# Tuning a nanobody against Cas2

The starting design is a 125-residue nanobody modelled on the CRISPR-associated endonuclease Cas2 from candidate-phyla bacteria.

Target: MPKLTNTKRIIIRRAVLRSLKYAGAQLIELAAIPLMARYKGMFQLRPVVVQKIINSLVHEGELERRGKDKYYLTDLGAVRLLPVLRLVKATDGNTRILVFDIPESRRKLRDRFRYHIKLLGFKRHQQSVWVSQYQCEDWIEWLIGYHQVGDFVSLYIGRLVR

Starting binder: EVQLVESGGGLVEAGGSLRLSCVASGLTISKHDMAWFRQVPGQEREFVSHIRSITGRTYYADSVKGRFTISRDNAKNAMYLQMNELKPDDTAVYYCAAAKKPVLYFNDASQASFWGQGTQVTVSS

Structure prediction before any mutation:
């Protein structure tokens, strides 16, 4: 198990994500982060290890300290949560459809946007049309703003009839 | 110029109800994440409720869940906070806030780009 530090960072990011979803909040209290972690059984991370990883996330700009035990999730922090998302397939009978045509002059922005929407489960259905089966509305709305592509992007949520 | 104007505050007995309004100009409410914050003198502004721009999904601080309801009327360019079962601990200045860029969850005062002047809510015991 030579990658315990990487595993512990993944566990802490998932705990941050769970706290974010539970509270509906980007201001995160340390006590709300699950301290129980499975590493080969019913072990949990010691508080000093949790704090060390949190401090590393602050140093890297993923979190900002807002008080003794309070942290704000930054835009960069939210982007870094995308690869560890555990999105749930939508059960509302609706499909999420993203239609966008970002100008070639903004190729780098277009490529980053495409990469991030793939992490939300979007797959290219056809030119300019991407589809996801996952409940991702909060994240896709935020991503459109984060990349400043709102002028080029339409989001539809609708029932597939045929 | 963006302006947010709150109204509807006042004095109410515990258990009573109030409805706050926030009317916007220079900003289209339906295109922004909008929130209510409140502040007791000597304390930082505290998150109360958030309504998302596109989906209209709503979020609440634990202390107000089940008692407060945020809503908006896009035709009037207004946001509302219906406050029921009011408690003395709800006494504060209530602020309407808007984020310029979309936020994942609007629950920290630093995320606001625009603020109203505030409206006083006082709940007597």

Numbering runs sequentially along each chain, not by an antibody scheme. The binder's CDR2 loop faces an acidic target helix carrying Glu137, Asp138 and Glu141. CDR3 covers target Trp139, Trp142 and the loop from Gly24 to Gln26. Every structure and binding effect here is computed rather than measured.

## Step 1. Arg52Lys and Tyr59Arg

Binder Arg52 forms salt bridges with target Asp138 and Glu141, and binder Tyr59 hydrogen-bonds to that aspartate. What happens to affinity with Arg52Lys and Tyr59Arg?

Result: Predicted affinity rises, and this becomes the current lead. Lys52 merely rests against target Glu141, while Arg59 pairs with target Asp138. The added positive charge may help, though neither substitution is tested alone.

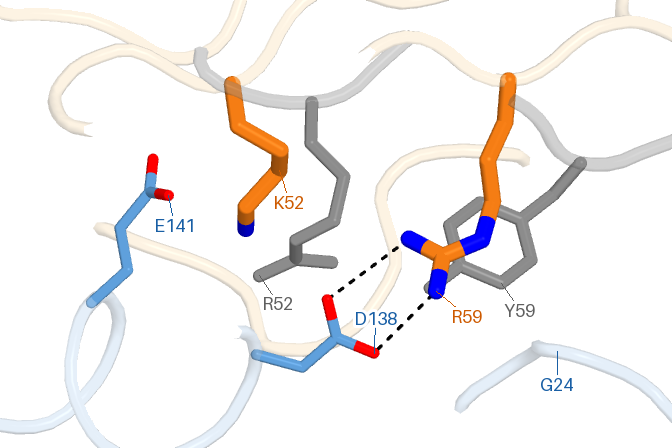
Arg52Lys and Tyr59Arg, with old side chains gray, new ones orange, and target Gly24, Asp138 and Glu141 blue. Throughout, dashed lines are the polar contacts of just the one model drawn; some don't hold up in repeat predictions, and the text doesn't count them.

## Step 2. Lys31Leu and Arg57Ser

Binder Lys31 has no steady partner, while Arg57 touches target Glu137 and pairs with Asp138. Do Lys31Leu and Arg57Ser strengthen or weaken the complex?

Result: They weaken it greatly in the prediction, leaving no reliable binding orientation. Losing the salt bridge is a plausible cause, but both substitutions remove positive charge.

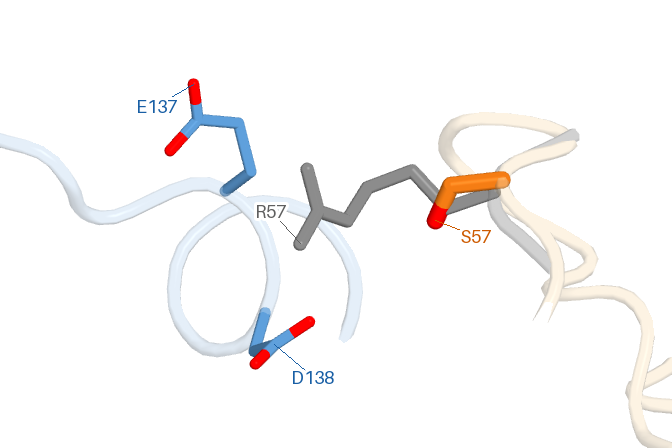
Arg57Ser, overlaid on the earlier pose, beside target Glu137 and Asp138.

## Step 3. Lys52His and Val103Met

Binder Lys52 leans on target Glu141, and binder Val103 grazes target Gln26, Tyr72 and Trp142. Any binding penalty from Lys52His with Val103Met?

Result: Yes, a predicted penalty. His52 adds a hydrogen bond to target Asp138, and Met103 remains peripheral. Mostly neutral histidine may suit the acidic helix less well than lysine.

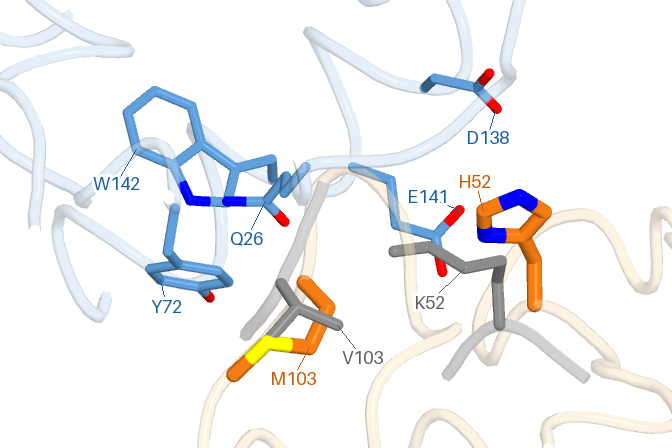
Lys52His and Val103Met with target Gln26, Tyr72, Asp138, Glu141 and Trp142.

## Step 4. Pro102Val

Binder Pro102 sits against target Gly145. What happens to affinity when Pro102Val is introduced?

Result: Computed affinity holds about steady, and proline stays. Valine keeps the contact and also reaches target Glu141, suggesting that another compact side chain fits here.

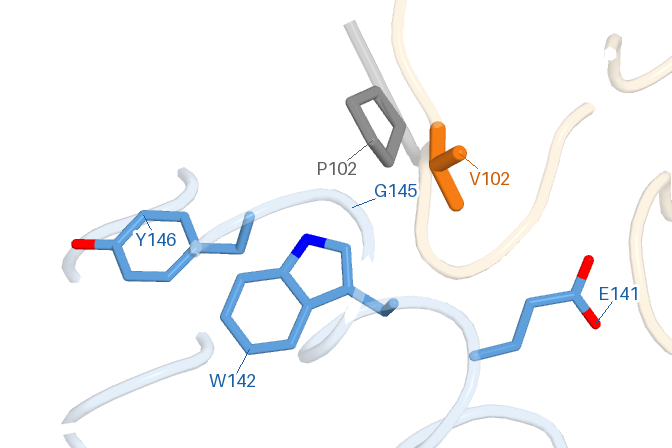
Pro102Val near target Glu141 and Gly145.

## Step 5. Arg57Asn and Arg59Tyr

Binder Arg57 and Arg59 both form salt bridges with target Asp138. Do Arg57Asn and Arg59Tyr tighten or loosen the complex?

Result: They loosen the modelled complex. Both replacements hydrogen-bond to that aspartate, but neutral partners apparently cannot match charged ones.

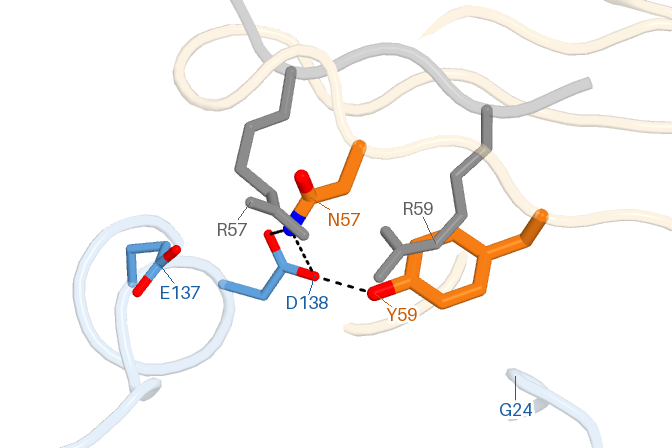
Arg57Asn and Arg59Tyr with target Gly24, Glu137 and Asp138.

## Step 6. Lys52Gln

Binder Lys52 touches target Glu141 without forming a salt bridge. Is there a cost to Lys52Gln?

Result: Yes, predicted binding suffers. Glutamine hydrogen-bonds to that glutamate, while binder Thr55 loses some of its hold on it. Lysine's charge probably attracts the helix even without direct pairing.

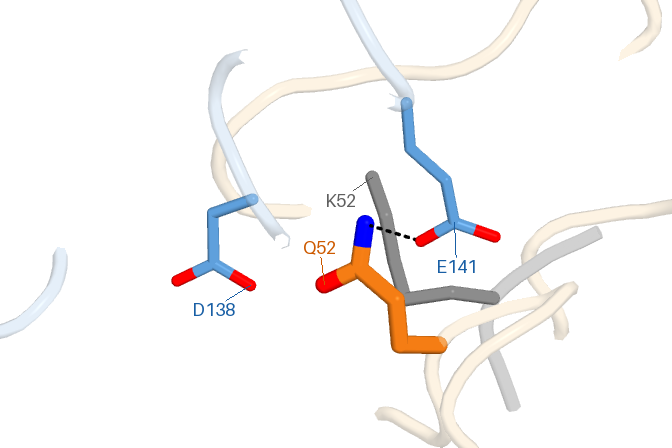
Lys52Gln beside target Asp138 and Glu141.

## Step 7. Ser53Arg and Tyr105Gln

Binder Ser53 makes a backbone hydrogen bond to target Glu141. Binder Tyr105 makes one to target Gln26 and lies across Leu20, Gly24, Ala25 and Asp138. How does affinity respond to Ser53Arg and Tyr105Gln?

Result: Predicted affinity falls. Arg53 finds no stable partner, and Gln105 loses touch with target Gln26 and Asp138. Either could be responsible, and extra positive charge is no guarantee of a gain.

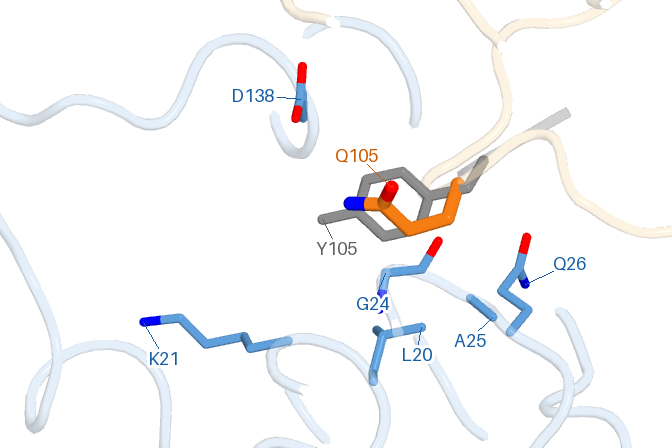
Tyr105Gln among target Leu20, Gly24, Ala25, Gln26 and Asp138.

## Step 8. Leu104Tyr and Tyr105Met

Binder Leu104 nestles against target Gln26, Asp138, Trp139 and Trp142, while binder Tyr105 covers the adjacent target loop. Do Leu104Tyr and Tyr105Met strengthen or weaken the complex?

Result: They sharply weaken predicted binding, and the nanobody cannot be placed with confidence. Tyrosine may crowd the leucine's site, while methionine gives up a broad aromatic surface.

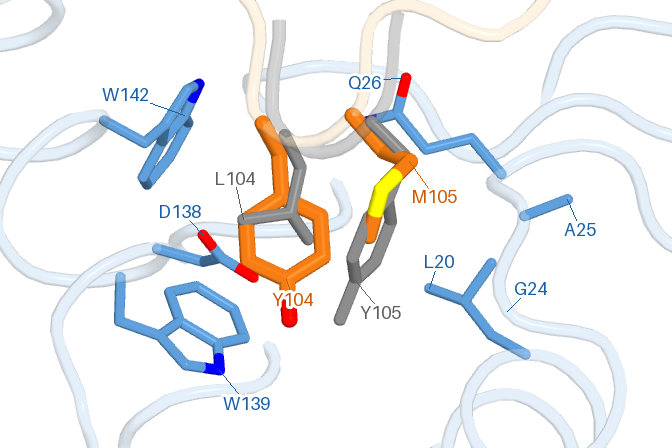
Leu104Tyr and Tyr105Met with target Leu20, Gln26, Trp139 and Trp142.

## Step 9. Asn107Trp and Asp108Ser

Binder Asn107 touches target Ala25 and hydrogen-bonds to the Gly24 backbone. Binder Asp108 brushes target Leu27. Any penalty from Asn107Trp with Asp108Ser?

Result: Yes, a large computed penalty. Trp107 spreads over target Leu20, Ala25 and Gln26, Ser108 makes only glancing contact, and binder Thr55 and Arg57 lose contacts with the helix. The bulky ring may be shifting the whole nanobody.

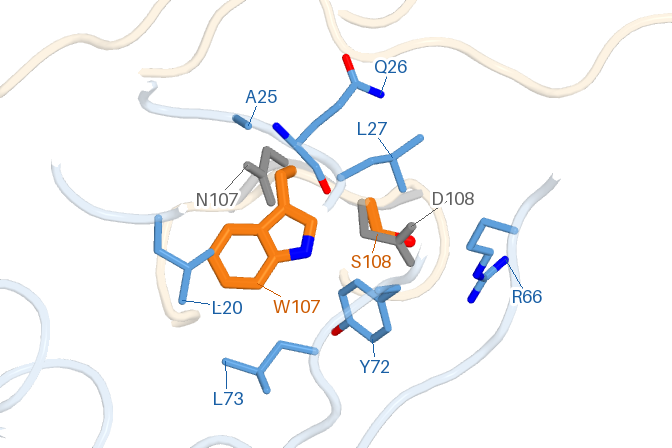
Asn107Trp and Asp108Ser near target Leu20, Ala25, Gln26 and Arg66, with the old binder overlaid on the new pose.

## Step 10. Ser53Pro and Ile54Leu

Binder Ser53 and Ile54 make backbone hydrogen bonds to target Glu141, and the isoleucine also touches target Ile144. What do Ser53Pro and Ile54Leu do to affinity?

Result: Modelled affinity rises, and both join the current lead. Pro53 trades its hydrogen bond for packing against the glutamate, while Leu54 preserves isoleucine's contacts. Proline may stiffen the loop in a useful shape, though leucine could also contribute.

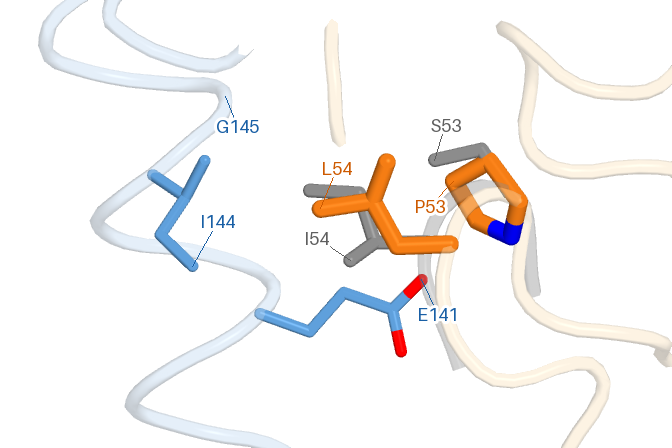
Ser53Pro and Ile54Leu beside target Glu141, Ile144 and Gly145.

## Step 11. Lys52Arg

Binder Lys52 still rests on target Glu141. Does restoring the starting residue with Lys52Arg strengthen or weaken the complex?

Result: It strengthens the predicted complex and is carried forward. Arg52 forms salt bridges with target Asp138 and Glu141. Binder Arg57 also pairs with that glutamate, and Arg59 hydrogen-bonds to the backbone of target Gly24. Arginine's broad charged tip probably spans the acids better than lysine's, which suggests that Tyr59Arg drove the gain in step 1.

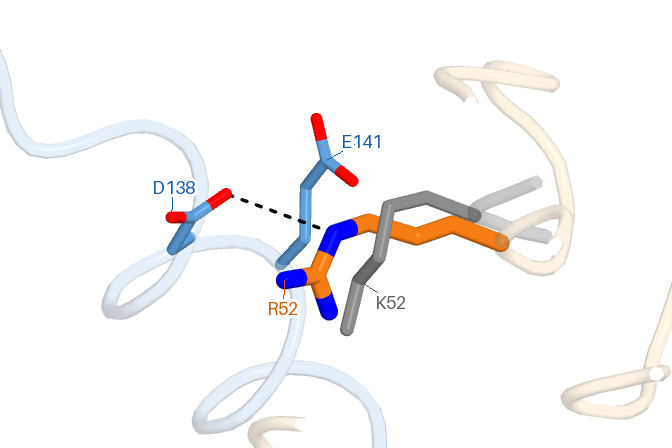
Lys52Arg with target Asp138 and Glu141.

## Step 12. Arg52Lys and Val103Pro

Binder Arg52 now bridges both acids, while Val103 skims target Gln26 and Trp142. Any binding penalty from Arg52Lys with Val103Pro?

Result: Yes, one is predicted. Lys52 forms neither salt bridge, and Pro103 hardly meets the target. Undoing step 11 could explain the loss by itself.

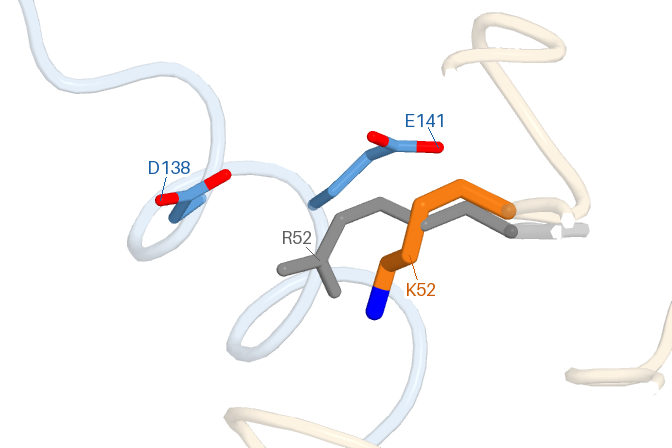
Arg52Lys beside target Asp138 and Glu141.

## Step 13. Pro102Ile

Binder Pro102 remains against target Gly145. What happens to affinity with Pro102Ile?

Result: Expected affinity falls. Isoleucine keeps the contact, but binder Arg57 loses its salt bridge to target Glu141. Since valine is tolerated in an earlier lead, the extra bulk may be nudging CDR2 out of position.

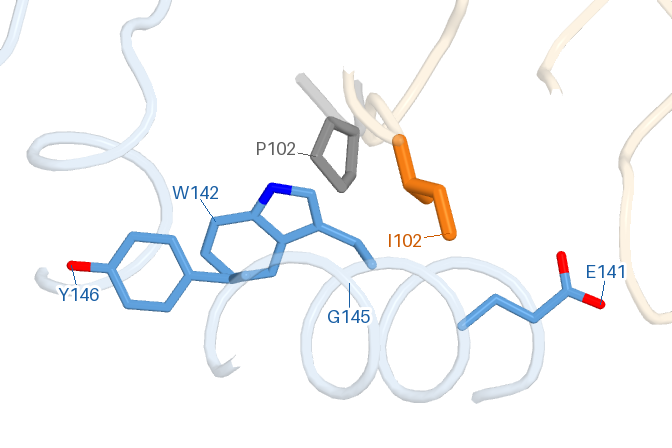
Pro102Ile near target Glu141, Trp142, Gly145 and Tyr146.

## Step 14. Asn107Gly

Binder Asn107 lies against target Ala25. Does Asn107Gly tighten or loosen the complex?

Result: It does neither appreciably in the prediction, so asparagine stays. Glycine scarcely reaches the alanine, and binder Asp108 loses a salt bridge to target Arg66. Both contacts seem dispensable.

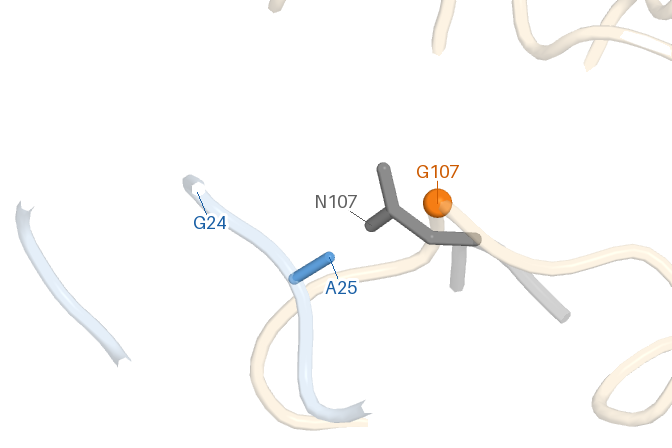
Asn107Gly beside target Gly24 and Ala25.

## Step 15. Arg52Gly and Arg57Asn

Binder Arg52 and Arg57 each pair with target Asp138 and Glu141. Is there a cost to Arg52Gly with Arg57Asn?

Result: Yes, a heavy cost in predicted binding. Gly52 makes no lasting contact, and Asn57 offers only a hydrogen bond to the aspartate. The missing salt bridges are the likely reason.

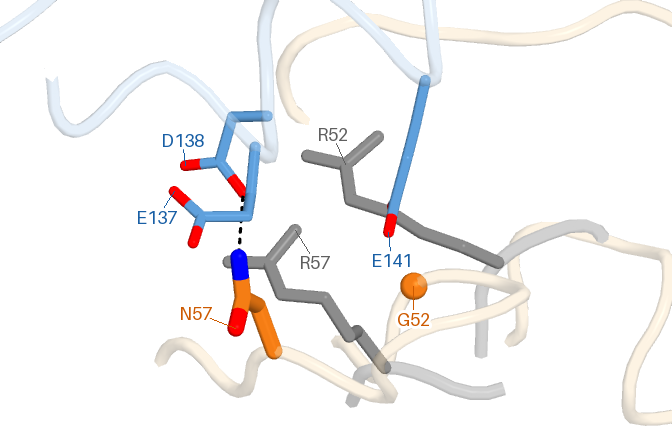
Arg52Gly and Arg57Asn with target Glu137, Asp138 and Glu141.

## Step 16. Leu104Trp and Ser110Tyr

Binder Leu104 meets target Trp139 and Trp142, and binder Ser110 hydrogen-bonds to target Arg66. How does affinity respond to Leu104Trp and Ser110Tyr?

Result: Computed affinity falls steeply. Trp104 still touches both tryptophans, but binder positions 104 and 105 lose their backbone hydrogen bonds to target Gln26. Tyr110 merely leans on the arginine. As in step 8, an aromatic ring at 104 may be too large, though neither step isolates it.

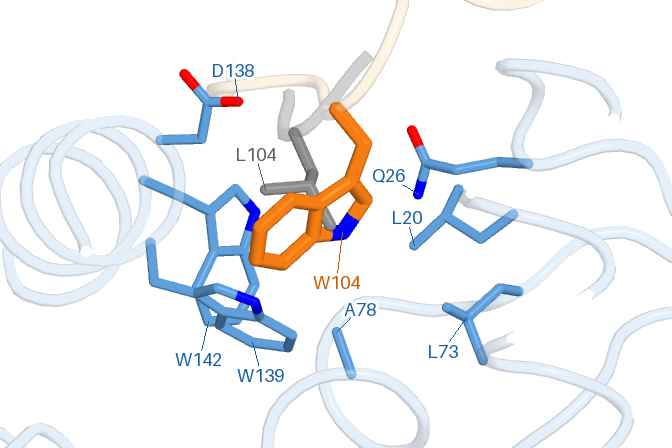
Leu104Trp among target Leu20, Gln26, Trp139 and Trp142.

## Step 17. Thr28Ser and Arg59Tyr

Binder Thr28 has no regular contact with the target, while Arg59 hydrogen-bonds to the backbone of target Gly24. Do Thr28Ser and Arg59Tyr strengthen or weaken the complex?

Result: They weaken the modelled complex. Tyr59 touches and hydrogen-bonds to target Asp138, but binder Arg52 and Arg57 lose their salt bridges to target Glu141. Position 59, being at the interface, is the likelier cause.

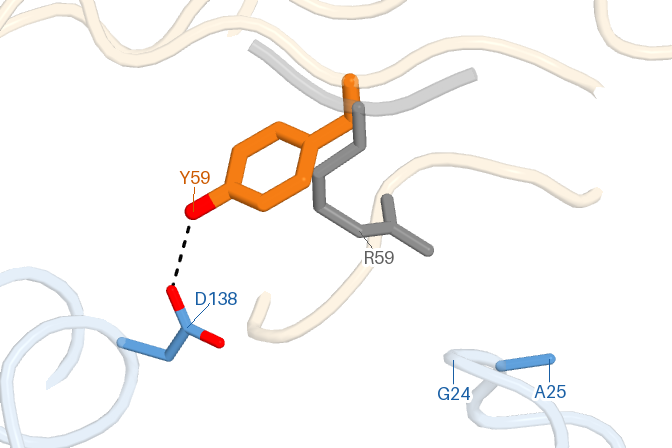
Arg59Tyr near target Gly24, Ala25 and Asp138.

## What this target wants

The best design is the lead from step 11, which differs from the start by Ser53Pro, Ile54Leu and Tyr59Arg. It is predicted to bind far better, with a confidently modelled interface.

Final binder: EVQLVESGGGLVEAGGSLRLSCVASGLTISKHDMAWFRQVPGQEREFVSHIRPLTGRTRYADSVKGRFTISRDNAKNAMYLQMNELKPDDTAVYYCAAAKKPVLYFNDASQASFWGQGTQVTVSS

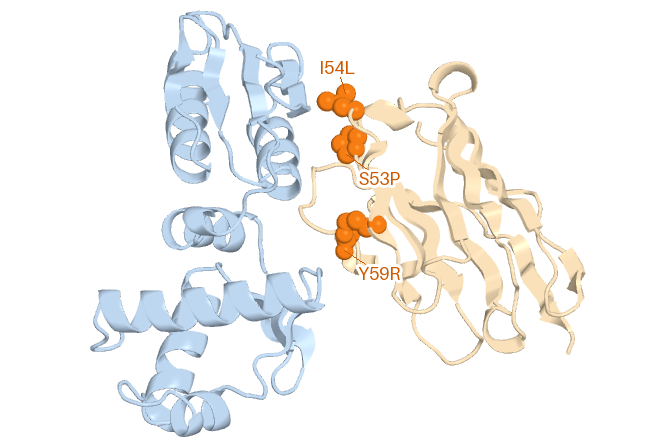
The final complex, with the target pale blue, the binder pale orange, and side chains that differ from the start as orange spheres.

The predictions favor arginines at binder positions 52, 57 and 59, around target Asp138 and Glu141. Every variant that makes one of these positions neutral fares worse, even when it forms new hydrogen bonds. Nearby, binder Pro53 and Leu54 are favored as a pair.

In CDR3, the predictions favor keeping leucine at 104 against the target's tryptophans and tyrosine at 105 over its loop, both with backbone hydrogen bonds to target Gln26. Binder position 102 suits a compact residue such as proline or valine, and 107 accepts asparagine or glycine. Besides lost charge in CDR2, the main thing to avoid appears to be added bulk in CDR3: isoleucine at 102 lowers predicted affinity, and every variant with a large aromatic residue at 104 or 107 fares far worse.